Side-chain changes in a nanobody modelled against a bacterial DUF1653 protein

An arginine on one strand of the target, a bacterial DUF1653 domain-containing protein, stood out at the modelled site, where aromatic and acidic side chains of the nanobody binder converged on it. All structures and outcomes here were computed, and none was checked by experiment.

Target sequence: MAEDTLSRDSVKPGVYRHFKGNIYPVLGVVENTETQELTVIYIPQCGTHAGKLSNRDLKMFLEEVDRPEIPYRGARFQMIEERTFI

Starting nanobody: QVQLVESGGGSVQAGGSLRLSCAASGQTSSTNTYGWFRQAPGKEREGVAALFTADGAAYYADSVKGRFTVSLDNAKNTVYLQMNSLKPEDTALYYCAALIVIPSDDLDGDEIYYWGQGTQVTVSA

This is the structural model for those sequences.
């Protein structure tokens, strides 16, 4: 991972597992052309935003978590399948 | 909505092995993670192993890494904990748990745990 330099390539499109086990299709990283903010575009699978394109802060998406009580140490979102959602 | 029944506990000498089983029933298709937890007398419950149902990835407490293996037989809805090279400090009541994440607008979601009644493991020196 290129955690030191954030870019459109920081997150590959694919199916990601959240550290609590939820599954998210992730389309990739987009840039807000007005602010240059980078965000991760994904499709929530449940809740009030299910099926709607949504975004999340790129740094938050790339976080590592350490939850020994589960136990879990690793990425907040782990890619489990690389996939293009064109 | 998930019921869990553990079995396979018992007494063993240090260096021995045991295999715990956890039969899951009910609405198991919604389960995100199966976990094994343990609690020794006078201590707080601690996580031992977690297995994600989506991809089968497993995670372990540092104290059991390399000695314990968690697995899932989807056909039987049964979770196993293979415990090798057992030590006296592994003595505890072992619980199986099923984690279901309640949908929410927050990506982290809210958790519901379903617990078994536990099975005792005793490792003598």

Numbering is sequential along each chain and follows no antibody scheme. The binder's CDR2 loop faced that arginine, target Arg17, while CDR3 lay against target Lys20, Arg56 and the loop around Thr48. Each variant made one change to the parent sequence, the best design up to that point, and was compared with it.

1. The first variant had leucine in place of Asp55, a CDR2 residue that formed a salt bridge with target Arg17 and packed against target Ile80. Computed binding went down sharply. Leucine touched target Arg17 and Phe19 but could not pair with the arginine's charge, a likely reason for the drop.

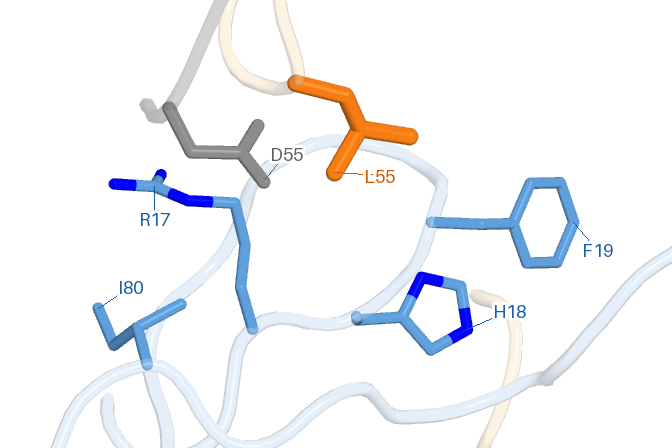
Leucine in place of binder Asp55 near target Arg17, Phe19 and Ile80, with the old side chain gray, the new one orange and target residues blue. Dashes in these pictures mark polar contacts in a single prediction; only those that persist from model to model count as bonds in the text.

2. In CDR3, glutamate was put in place of Leu107, which lay against target Tyr24, Tyr42, Arg56 and Phe77. This variant was predicted to bind more tightly and became the parent sequence. Glutamate formed a salt bridge with target Arg56, and its backbone hydrogen bond moved from target His18 to Tyr24. An acid probably suited this positively charged neighborhood better than a hydrocarbon did.

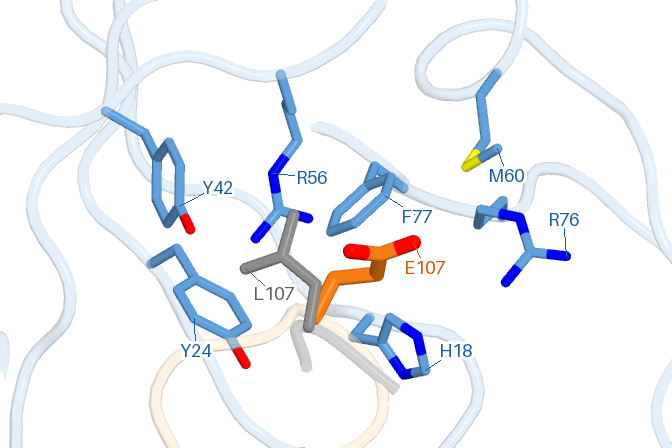
Glutamate in place of binder Leu107, with target His18, Tyr24, Tyr42, Arg56 and Phe77.

3. Valine was tried in place of CDR2 Tyr59, which hydrogen-bonded to target Arg17 and rested on target Tyr72. The calculation disfavored the change. Valine still reached the target tyrosine, but its short, nonpolar side chain could not supply the hydrogen bond, which may explain the loss.

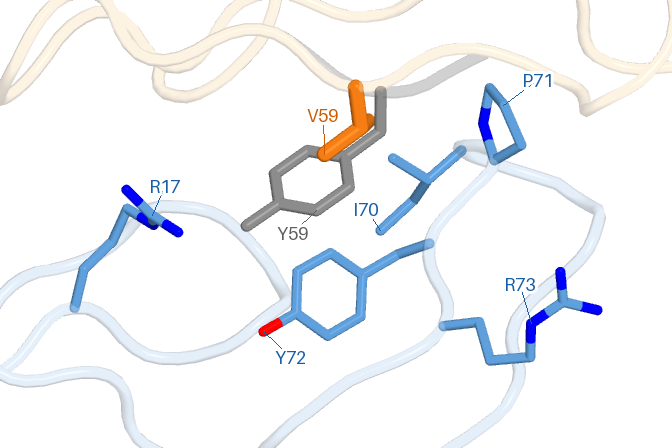
Valine in place of binder Tyr59, with target Arg17 and Tyr72.

4. Serine in place of Asp55 put a small, neutral polar group where the acid had met target Arg17 and Ile80. The variant came out far behind in the prediction. It gave no reliable binding arrangement, so its contacts could not be interpreted, though the result suggested that polarity alone was insufficient here.

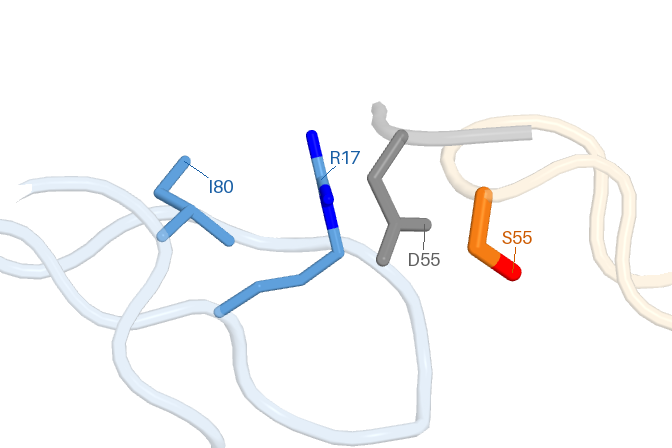
Serine in place of binder Asp55, with target Arg17 and Ile80.

5. Isoleucine in place of Asp55 set a branched hydrocarbon at the same contact with target Arg17 and Ile80. Predicted binding was much weaker. Isoleucine touched both residues and also target Ile23, but this nonpolar packing apparently could not make up for the salt bridge.

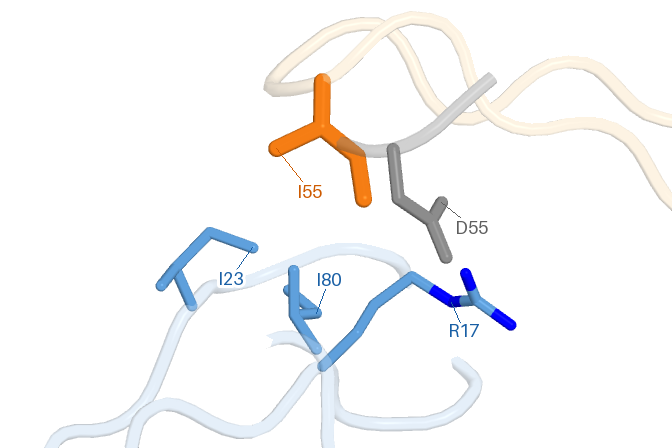
Isoleucine in place of binder Asp55, with target Arg17, Ile23 and Ile80.

6. Leucine was substituted in place of Phe52, whose CDR2 ring sat among target Arg17, Phe19, Gly21 and Tyr72. The change was expected to hurt considerably. Leucine kept contact with target Arg17 and Gly21 but lost the aromatic partners, and binder Tyr59 no longer hydrogen-bonded to the arginine. These losses alone did not establish a cause.

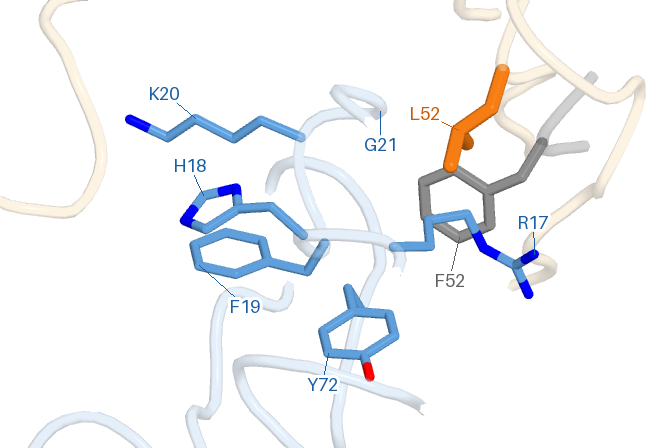
Leucine in place of binder Phe52, with target Arg17, Phe19, Gly21 and Tyr72.

7. Ala57 of CDR2 only grazed target Arg17, and this variant had threonine in its place. Computed binding went down. Threonine added a hydrogen bond to the arginine, so the contacts did not explain the decline.

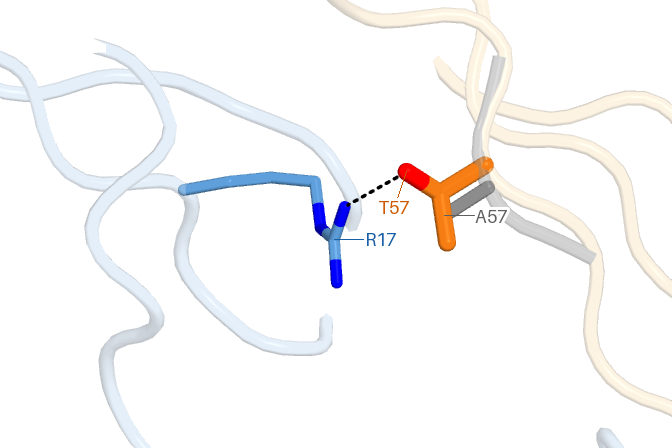
Threonine in place of binder Ala57, with target Arg17.

8. Isoleucine in place of Tyr59 exchanged the ring that met target Arg17 and Tyr72 for an aliphatic group. This variant was predicted to bind more weakly. Isoleucine packed against target Pro71 and Tyr72 but, like valine, made no hydrogen bond to the arginine. Both results suggested a use for tyrosine's reach and hydroxyl group.

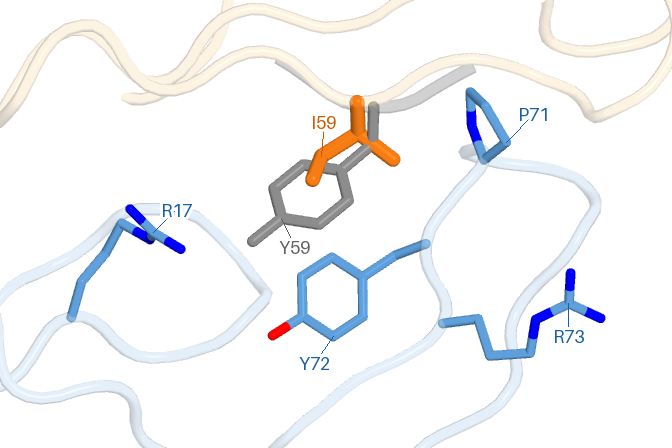
Isoleucine in place of binder Tyr59, with target Arg17, Pro71 and Tyr72.

9. Valine in place of Phe52 shortened the side chain lying among target Arg17, Phe19, Gly21 and Tyr72. Computed binding was about the same, and the parent sequence was kept. Valine touched only target Arg17 and Gly21, as leucine had, while binder Ala57 settled against the arginine. The contacts did not clearly explain why valine was tolerated and leucine was not.

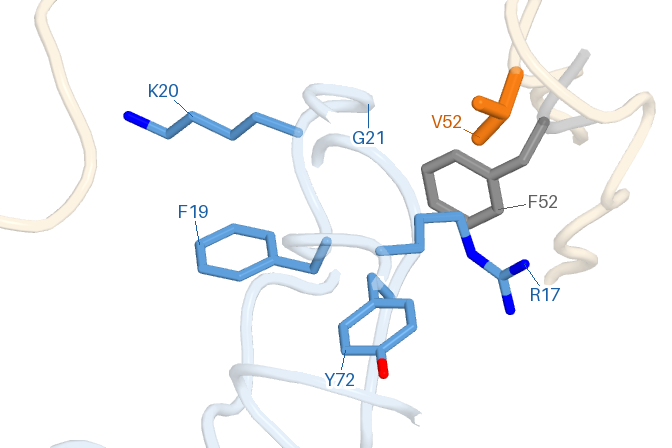
Valine in place of binder Phe52, with target Arg17, Phe19, Gly21 and Tyr72.

10. Leucine in place of Asp55 was examined again, now with Glu107 present and the aspartate still meeting target Arg17 and Ile80. The calculation strongly disfavored it. This time leucine touched only target Ile80. Every replacement at this position had removed the negative charge, which pointed to the salt bridge as the important feature.

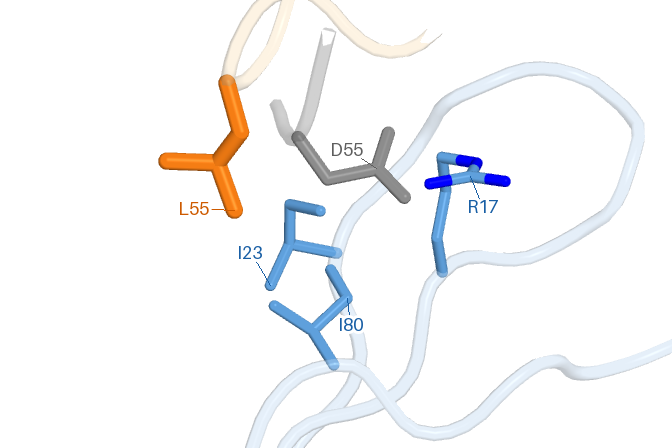
Leucine in place of binder Asp55, with target Arg17, Ile23 and Ile80.

11. Methionine was introduced in place of Ala50, a CDR2 residue in contact with target Ile70. It came out ahead in the prediction and was carried forward. The longer side chain reached target Pro71 as well as Ile70. A flexible, nonpolar group was a plausible match for this hydrophobic loop, although the added contact did not prove the source of the gain.

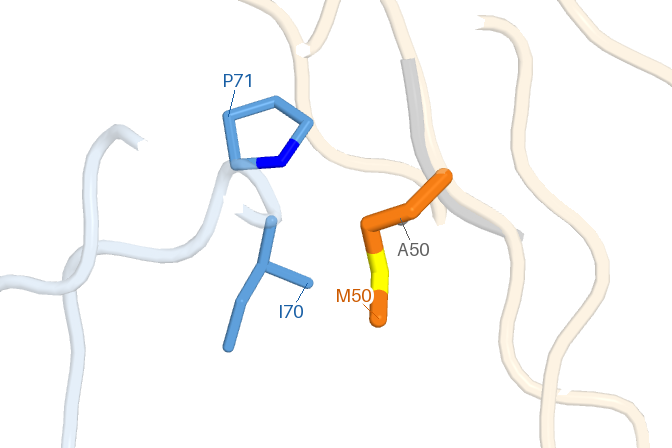
Methionine in place of binder Ala50, with target Ile70 and Pro71.

12. Glutamate went in place of Pro103, which made only marginal contact with target Cys46 from CDR3. Computed binding went up, and the change joined the parent sequence. Glutamate lay along target Gly47 and Thr48, hydrogen-bonding to the threonine's side chain and backbone. Neighboring binder Ser104 gained hydrogen bonds to target Tyr24 and Cys46 while losing its backbone link to Gly47. The benefit probably came from a better polar fit, perhaps helped by freeing the backbone from proline's constraint.

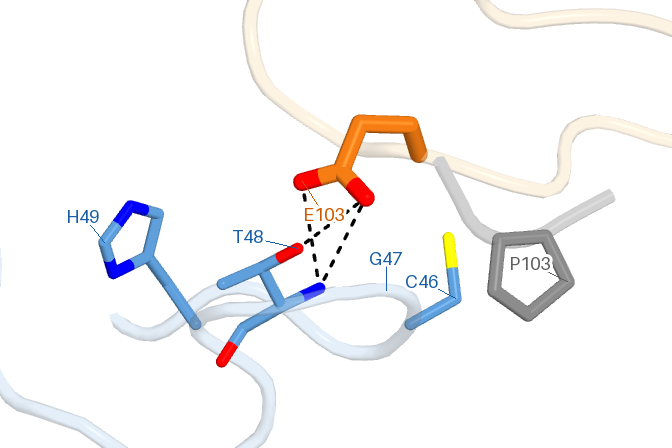
Glutamate in place of binder Pro103, with target Cys46, Gly47 and Thr48.

13. Serine in place of Phe52 put a small polar group where the ring had contacted target Arg17, Phe19, Gly21 and Tyr72. The variant was predicted to bind more weakly. Serine merely brushed target Arg17 and Gly21. Lost packing may have contributed, but size alone could not explain a position that tolerated valine and fared worst with leucine.

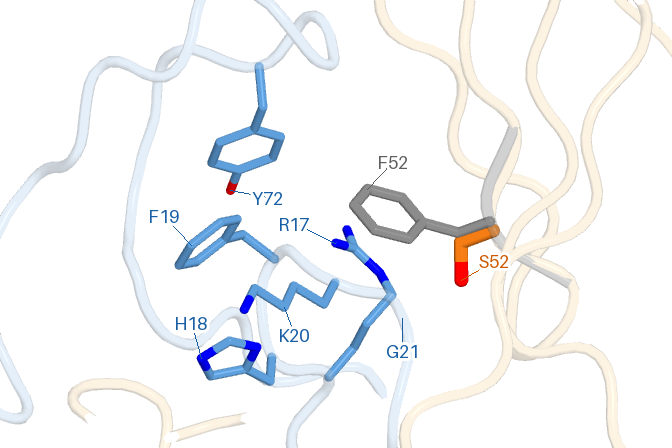
Serine in place of binder Phe52, with target Arg17, Phe19, Gly21 and Tyr72.

14. Glycine in place of Met50 removed the side chain resting on target Ile70. The prediction was essentially unchanged, and methionine stayed. Glycine made no consistent target contact, but binder Tyr59 now packed against Ile70 and may have compensated. Methionine's packing therefore appeared dispensable in this background.

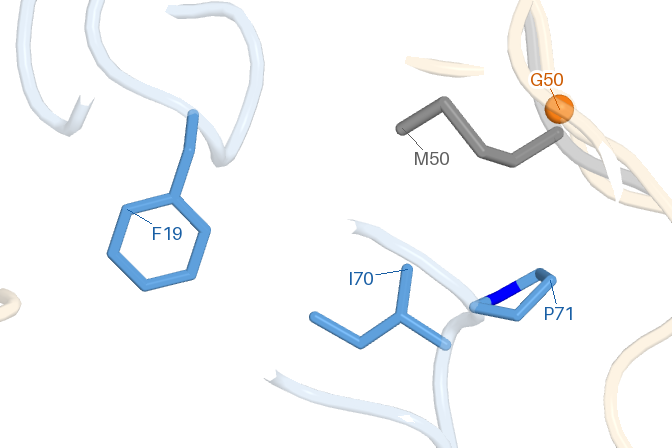
Glycine in place of binder Met50, with target Ile70 and Pro71.

15. Glutamate was tested in place of CDR3 Ser104, which hydrogen-bonded to target Tyr24 and the backbone of target Cys46. The calculation favored neither version, so serine was retained. Glutamate spread across target Asn22, Tyr24, Pro44 and Cys46, with hydrogen bonds to the backbone of Gln45 and Cys46. Loss of the hydrogen bond to Tyr24 may have offset the wider contact.

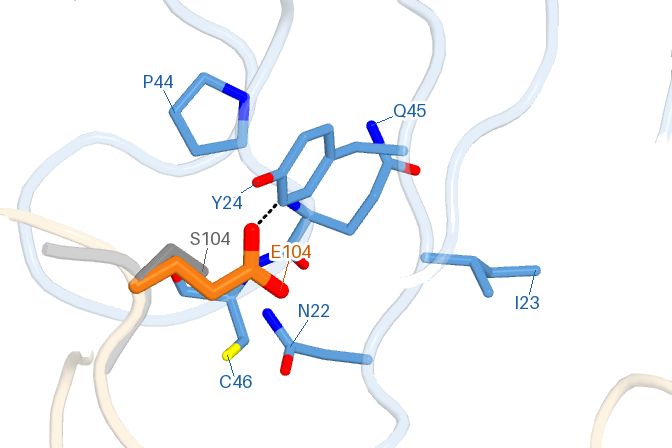
Glutamate in place of binder Ser104, with target Asn22, Tyr24, Pro44, Gln45 and Cys46.

16. Methionine in place of Leu99 altered a CDR3 residue that scarcely reached target Lys20. Computed binding held about level, and the change was not adopted. Methionine packed against the lysine, but that extra contact apparently added little.

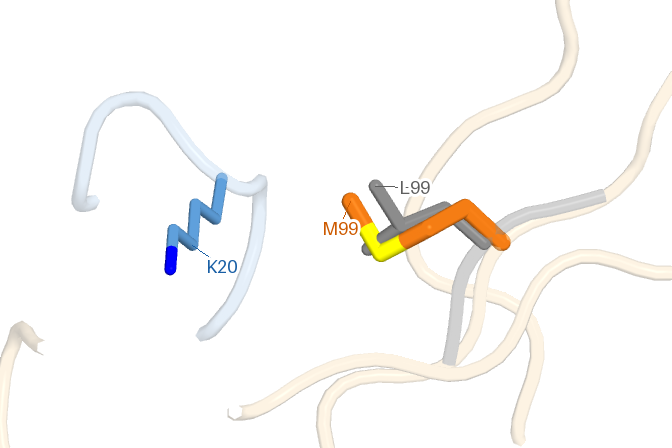
Methionine in place of binder Leu99, with target Lys20.

The best design was variant 12, which combined Met50, Glu103 and Glu107. It was predicted to bind far more tightly than the starting nanobody, and its interface was modelled with confidence.

Final nanobody: QVQLVESGGGSVQAGGSLRLSCAASGQTSSTNTYGWFRQAPGKEREGVAMLFTADGAAYYADSVKGRFTVSLDNAKNTVYLQMNSLKPEDTALYYCAALIVIESDDEDGDEIYYWGQGTQVTVSA

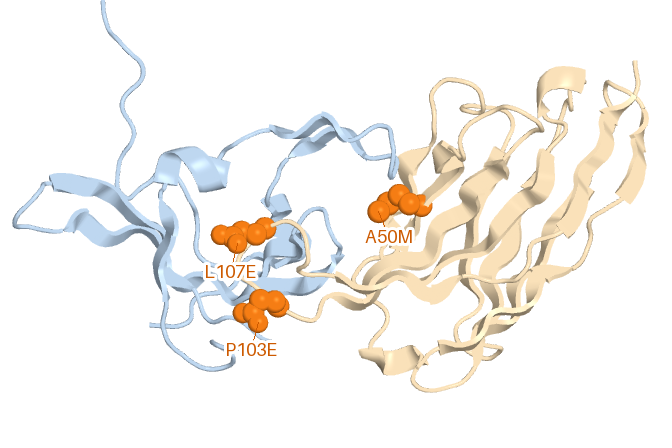
The final complex, with the target pale blue, the binder pale orange and side chains that differ from the start shown as orange spheres.

Overall, the predictions favored acidic side chains facing the target's basic and polar groups. The clearest case was binder Asp55 against target Arg17, where leucine, isoleucine and serine were all strongly disfavored. In CDR3, they favored Glu103 at target Thr48 and glutamate over leucine at binder position 107. In the final model, however, it was binder Asp106 that paired with target Arg56 and Arg76, so the benefit of Glu107 could not be tied firmly to its own salt bridge. Binder Glu111 paired with target Lys20.

Around target Tyr72, the predictions favored keeping binder Phe52 and Tyr59, although valine was tolerated at position 52 and the hydrogen bond from Tyr59 was absent in the final model. Binder Met50 suited target Ile70 without being essential. The calculations argued against removing the charge at binder position 55, and against leucine or serine at 52, threonine at 57, and valine or isoleucine at 59. Added contacts alone, as at positions 57, 99 and 104, did not improve predicted binding.